Minibinder edits against translation initiation factor IF-3

The target was bacterial translation initiation factor IF-3.

Target sequence: MRENYRVNREIRSREVRLINQNNEQLGVVPVTEAMRLAEEAELDLVEVAPEAKPPVCKIVDYKKVIYEQKRRLRDSRKKAKTIEIKEVKMRPSIDKHDYDTKINHAREFLQAGHKVKVTFTYKSRERLYQDRAMKLLQRVLTDLEDVAVQEAVNRMGATLTGCLLSFKREAAAPSRST

Starting binder: SSEALYELVVKYINNPEEAIKFLFEFLEKIRKGDDDDDDSEEERDIFEEFLYFLLFIYPDNERLYEILALAQ

All structures and binding effects here were computed, and would need confirming by experiment.

Step 1. Asp60Glu + Ala69Ile changed a binder loop residue salt-bridged to target Arg72 and a helix 4 residue resting on target Ser76 and Arg77. The pair scored above the starting design and became the parent, the best design so far. Glu60 traded the salt bridge for a backbone hydrogen bond with Arg72. Ile69 also reached target Leu73 and Ala80, plausibly covering more of that helix than alanine could.

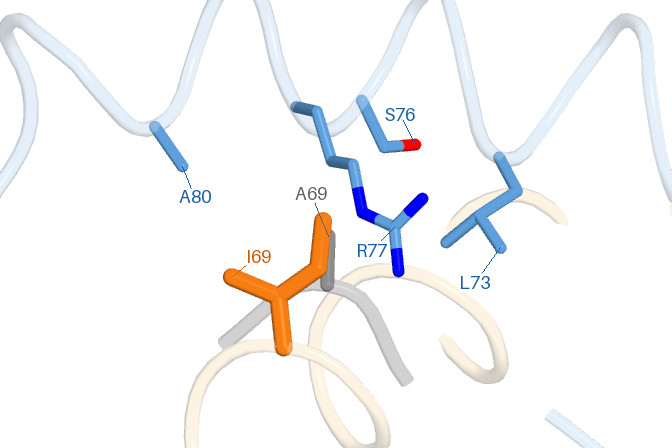
Ala69Ile beside target Leu73, Ser76, Arg77 and Ala80, with the old side chain gray, the new one orange and the target's residues blue. These views use one predicted model apiece and draw its polar contacts as dashes; only those that persist from model to model count as bonds in the text.

Step 2. Ser2Gln + Leu55Thr + Tyr65Ala + Leu68Trp altered binder residues touching, respectively, target Ala52 and Lys53; Gln69; Gln69, Arg72 and Leu73; and Met1. The variant scored far below the parent. Trp68 added target Leu73 and Arg77, but Ala65 kept only Arg72, and binder Glu62 lost its salt bridge there. Removing the tyrosine's broad face may have been costly, though no edit was isolated.

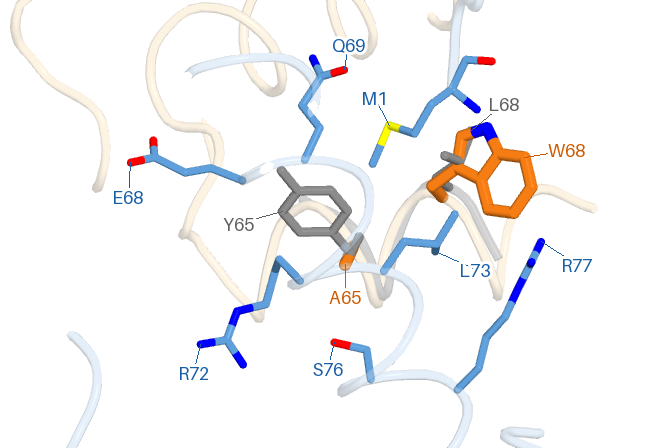
Tyr65Ala and Leu68Trp near target Met1, Gln69, Arg72, Leu73 and Arg77.

Step 3. In Phe53Leu + Pro59Ser, the binder's phenylalanine had lain against target Ile19 and Val48, and its proline against target Val65 and Glu68. This was expected to hurt binding. Leu53 exchanged Ile19 for target Val56, and Ser59 kept only Glu68. Losing proline's rigidity may have loosened the loop after helix 3.

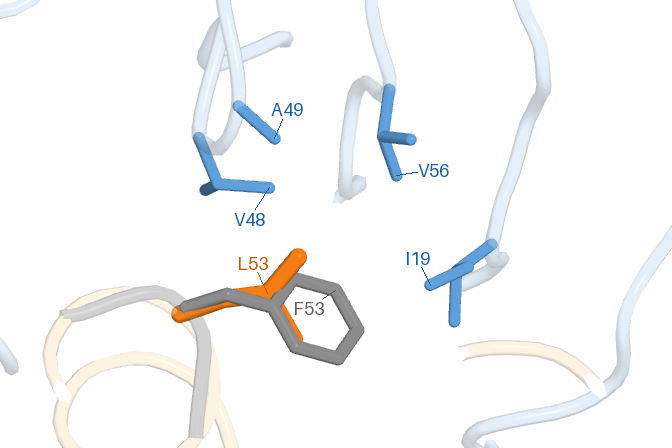
Phe53Leu with target Ile19, Val48, Ala49 and Val56.

Step 4. Glu60Gln + Ile69Trp revisited the binder's backbone hydrogen bond with target Arg72 and its packing on target Leu73, Ser76, Arg77 and Ala80. The result scored below the parent. Trp69 kept those neighbors and hydrogen-bonded to Ser76, while Gln60 lay against target Glu68 and Arg72 without the backbone bond. Losing that bond or the negative charge near Arg72 may have outweighed the larger ring.

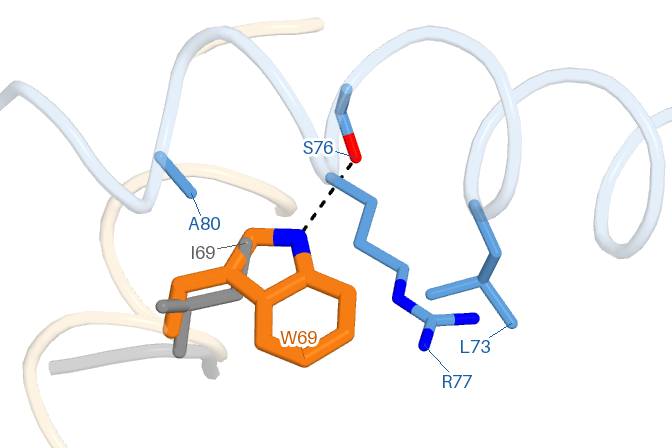
Ile69Trp facing target Leu73, Ser76, Arg77 and Ala80.

Step 5. Pro59Lys + Leu68Gly replaced the binder proline on target Val65 and Glu68 and the leucine on target Met1. The design fell far below the parent, and no reliable bound arrangement emerged. Glycine tends to weaken helices and lysine lacks proline's constraint, so the binder's shape may have suffered.

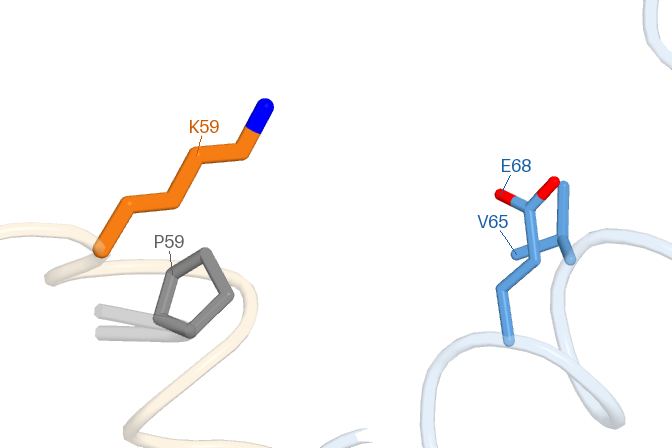
Pro59Lys with target Val65 and Glu68.

Step 6. Leu55Phe + Tyr58Phe involved a binder leucine with a backbone hydrogen bond to target Gln69 and a tyrosine grazing target Asn23. The edits were expected to hurt. Phe55 kept the bond and packed against target Met1 and Gln69, while Phe58 stayed peripheral. Binder Glu49 and Pro59 slipped from target Glu51 and Glu68, respectively, but the contacts gave no clear explanation.

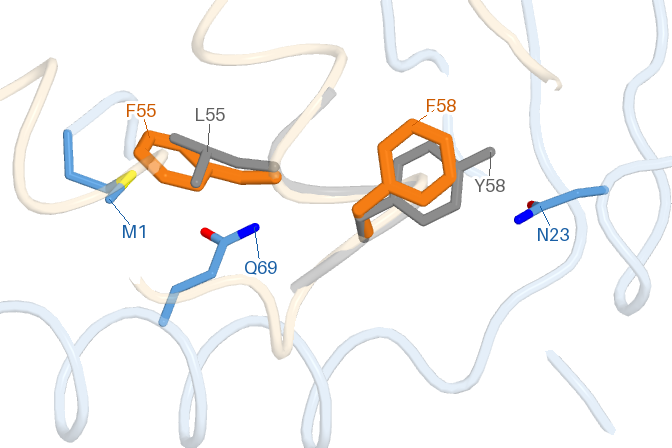
Leu55Phe and Tyr58Phe near target Met1, Asn23 and Gln69.

Step 7. Tyr6Ser + Asn14Gly removed a helix 1 ring that packed and hydrogen-bonded with target Arg17, and a loop side chain that only brushed target Asn23. Scoring above the parent, this design replaced it. Ser6 hydrogen-bonded to the backbone of target Lys53, and Gly14 made no lasting contact. Binder Leu5, Val9 and Val10 now met target Glu51, Val56 and Arg17, respectively, suggesting that less bulk or a freer loop let helix 1 settle closer.

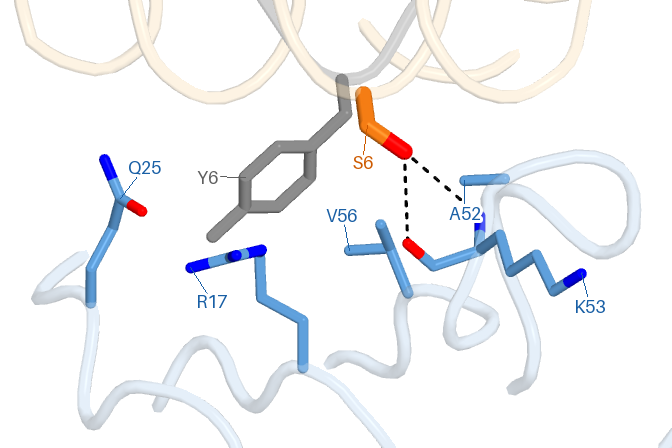
Tyr6Ser with target Arg17, Gln25, Ala52, Lys53 and Val56.

Step 8. Phe53Ala + Glu62Asp shortened the binder's ring on target Ile19, Val48 and Ala49 and its acid paired with target Arg72 and Lys79. The variant scored level with the parent, which was retained. Ala53 kept only Val48 and Asp62 only Arg72. Binder Glu49 gained target Ala49, Pro50 and a hydrogen bond to the Glu51 backbone, perhaps in compensation. The ring at 53 appeared dispensable.

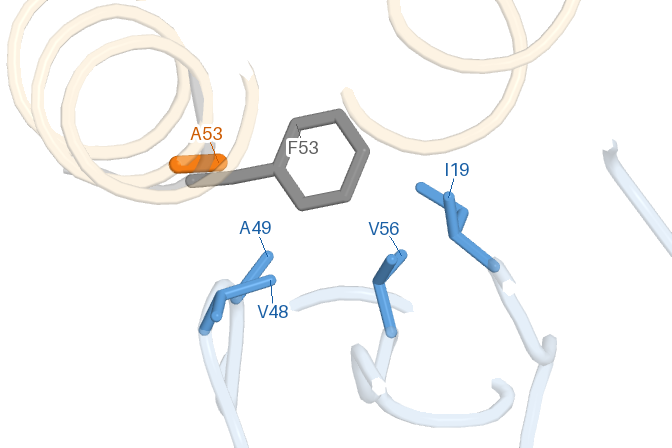
Phe53Ala among target Ile19, Val48, Ala49 and Val56.

Step 9. Ser2Glu + Glu62Asp placed an acid where binder Ser2 touched target Lys53, and again shortened the partner of target Arg72 and Lys79. Little change was expected, and neither edit was kept. Glu2 rested on Lys53 without forming a salt bridge. Asp62 again missed Lys79, a loss possibly offset by binder Glu66 pairing with target Arg169.

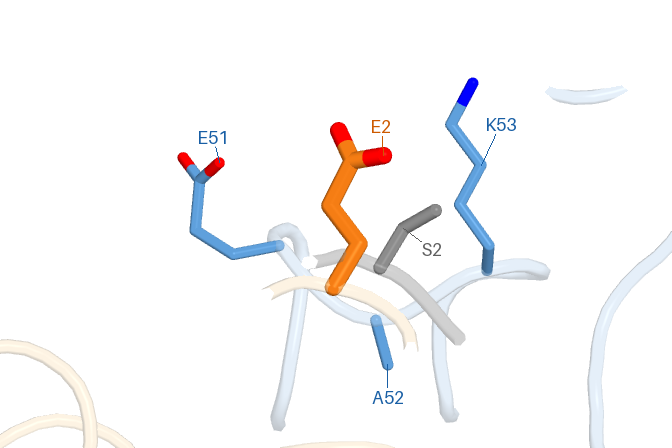
Ser2Glu beside target Glu51, Ala52 and Lys53.

Step 10. Glu49Pro + Phe56Gly + Glu60Arg + Tyr65Met spanned helices 3 and 4. Binder Glu49 had met target Arg2 and Glu51, Glu60 target Arg72, and Tyr65 target Gln69, Arg72 and Leu73. Binder Phe56 had sat among target Tyr5, Val46, Val48, Val60, Tyr62, Val65 and Ile66. The combination scored far below the parent and could not be placed with confidence. Emptying that hydrophobic pocket and putting proline and glycine into helix 3 were both plausible causes.

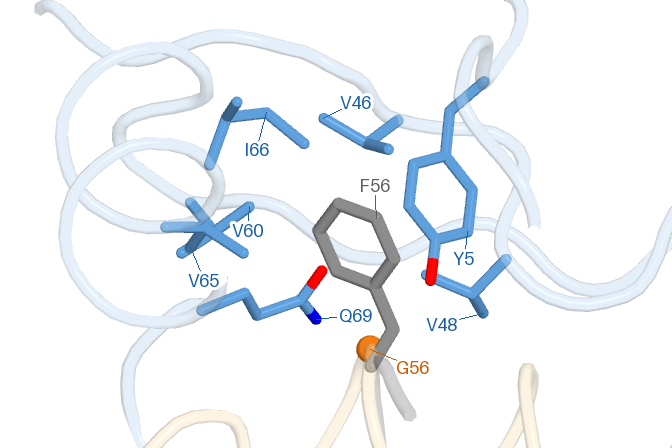
Phe56Gly with target Tyr5, Val46, Val48, Val60, Val65 and Ile66.

Step 11. Phe56Lys + Tyr65Met exchanged the binder's pocket ring and its ring on target Gln69, Arg72 and Leu73 for flexible side chains. This was expected to hurt greatly, and the binding position was uncertain. A charged lysine probably suited the nonpolar pocket poorly, although the missing tyrosine could also have mattered.

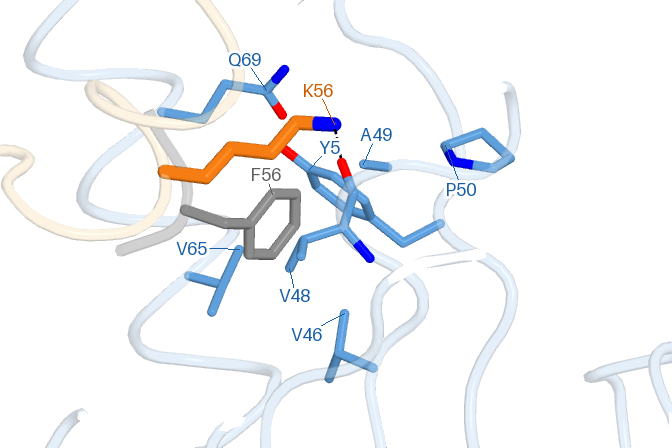
Phe56Lys near target Tyr5, Val46, Val48 and Val65.

Step 12. Ser2Glu + Val10Tyr + Ile13Tyr + Phe56Tyr changed binder residues on, respectively, target Lys53; Arg17; Ile19 and Gln25; and the hydrophobic pocket. It scored far below the parent, with no dependable model of the complex. Ser2Glu had been tolerated in step 9, which pointed toward the tyrosines. They may have crowded the contact around helix 1 or buried an unpaired hydroxyl in the pocket.

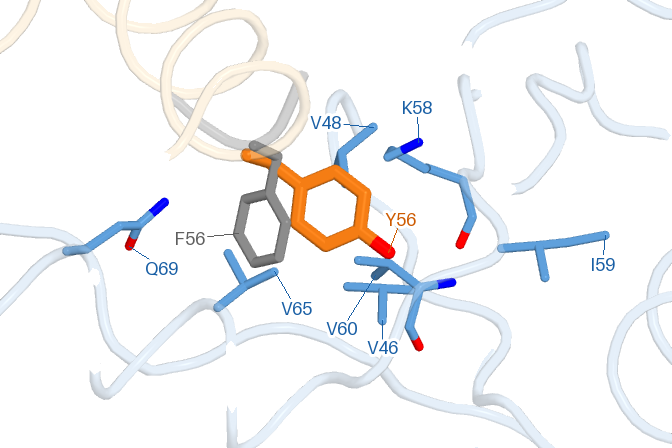
Phe56Tyr, overlaid on the parent's pose, with target Val46, Val48, Lys58, Val60 and Val65.

Step 13. Phe56Leu + Glu66Leu put leucines in place of the binder's pocket ring and its salt bridge to target Lys115. A large loss of binding was expected. The binder shifted, Leu56 reached only target Tyr5 and Val48, and Leu66 found no stable partner. Hydrophobicity alone seemed insufficient to fill the pocket, though the lost salt bridge may have contributed.

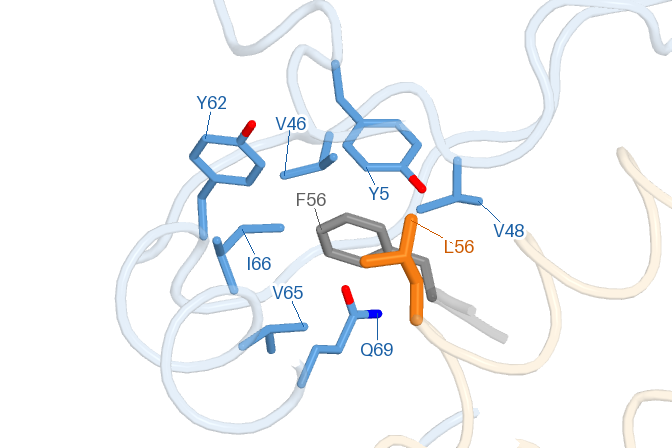
Phe56Leu among target Tyr5, Val46, Val48, Tyr62, Val65 and Ile66.

Step 14. Glu49Gly + Phe56His altered the binder acid that paired with target Arg2 and touched target Glu51, along with the pocket ring. The pair scored below the parent. Gly49 scarcely reached Arg2, and His56 retained only target Tyr5 and Val48. A smaller, more polar ring probably made an incomplete substitute for phenylalanine.

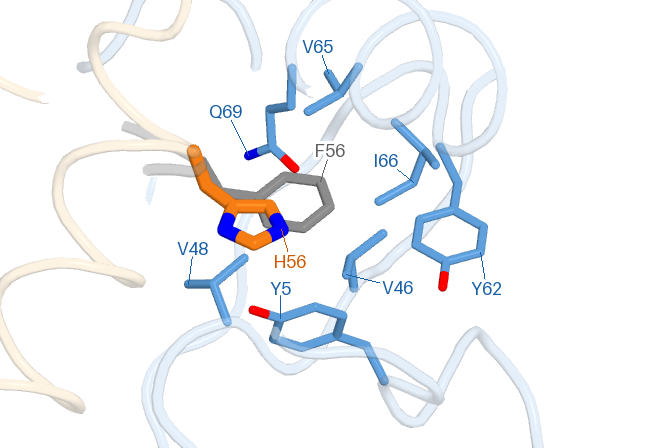
Phe56His with target Tyr5, Val46, Val48, Tyr62, Val65 and Ile66.

Step 15. Tyr52Trp + Phe53Met changed neighboring binder rings, one on target Met1 and Arg2, the other on target Ile19, Val48 and Ala49. The variant scored about even with the parent and was not carried forward. Trp52 kept the same partners, and Met53 swapped Ile19 for target Val56. Both positions seemed to accept varied shapes.

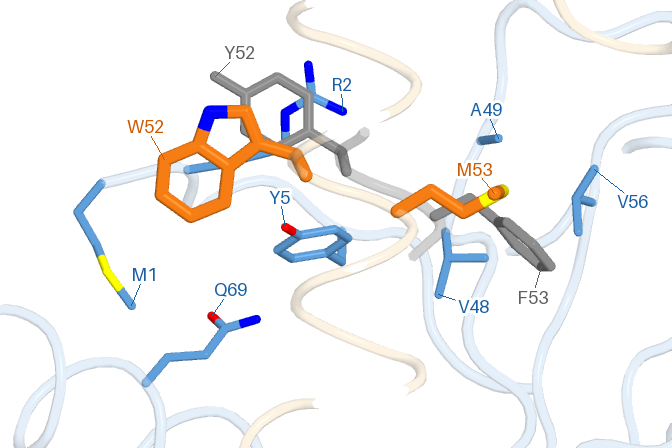
Phe53Met and Tyr52Trp near target Met1, Arg2, Val48, Ala49 and Val56.

Step 16. Tyr52Glu + Phe53Ala + Ile57Val + Leu70Glu changed those same rings, binder Ile57 on target Ile19, Asn23 and Lys58, and binder Leu70, which had no persistent contact. The set was expected to help and became the parent. Glu70 formed a salt bridge with target Lys115, despite lying near target Glu151. Glu52 stayed on Arg2 and Ala53 on Val48, while Val57 lost Ile19 but kept its backbone hydrogen bond with Asn23. Acids beside basic target residues may have helped, though the credit could not be divided.

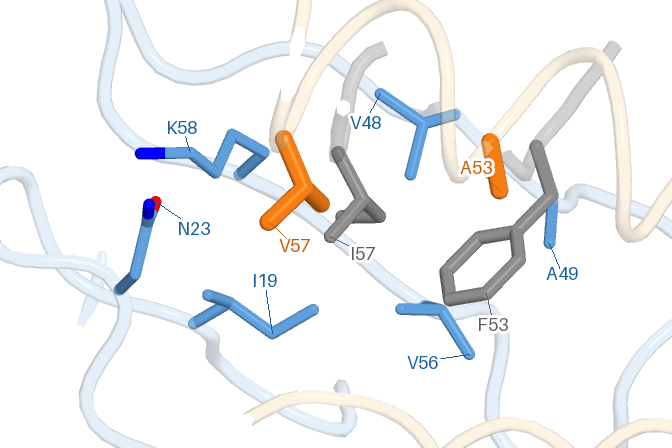
Ile57Val and Phe53Ala with target Ile19, Asn23, Val48 and Lys58.

Step 17. Phe24Tyr + Arg31Leu + Lys32Glu + Ile69Val altered helix 2 residues that only skimmed target Glu151, Leu164 and Val153, respectively, plus the binder isoleucine on target Leu73, Ser76 and Arg77. The variant roughly tied with the parent, which stayed. Tyr24 met target Arg169, Leu31 and Glu32 had no regular partners, and Val69 lost Leu73. These helix 2 positions apparently contributed little.

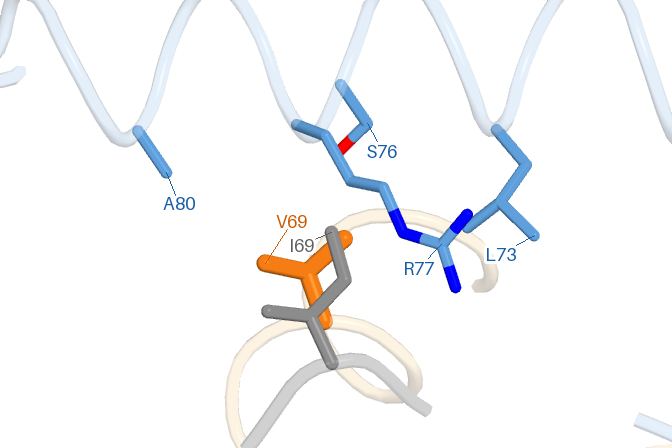
Ile69Val beside target Leu73, Ser76, Arg77 and Ala80.

The best design came from step 16 and carried Tyr6Ser + Asn14Gly + Tyr52Glu + Phe53Ala + Ile57Val + Asp60Glu + Ala69Ile + Leu70Glu. It scored far above the start, with a confidently predicted interface.

Final binder: SSEALSELVVKYIGNPEEAIKFLFEFLEKIRKGDDDDDDSEEERDIFEEFLEALLFVYPENERLYEILIEAQ

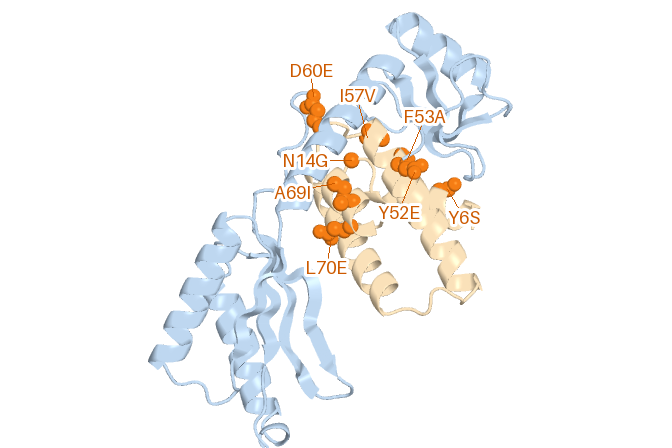
The whole final complex, with the target pale blue, the binder pale orange and side chains that differ from the start as orange spheres.

The predictions favored phenylalanine at binder position 56, in the pocket formed by target Tyr5, Val46, Val48, Tyr62, Val65 and Ile66. Along the target helix from Gln69 to Arg77, they favored binder Tyr65 and a branched hydrophobic residue at 69. Acids suited binder 62, beside target Arg72 and Lys79, and 70, beside target Lys115, with glutamate also favored at 60. A small residue at binder 6 accompanied closer packing of helix 1, while 52 and 53 did not need rings.

The predictions argued against replacing binder Phe56, Pro59 or Tyr65, adding tyrosines at 10 and 13, or putting glycine or proline into helices 3 and 4. Every step combined edits, so these single-position preferences remained inferences.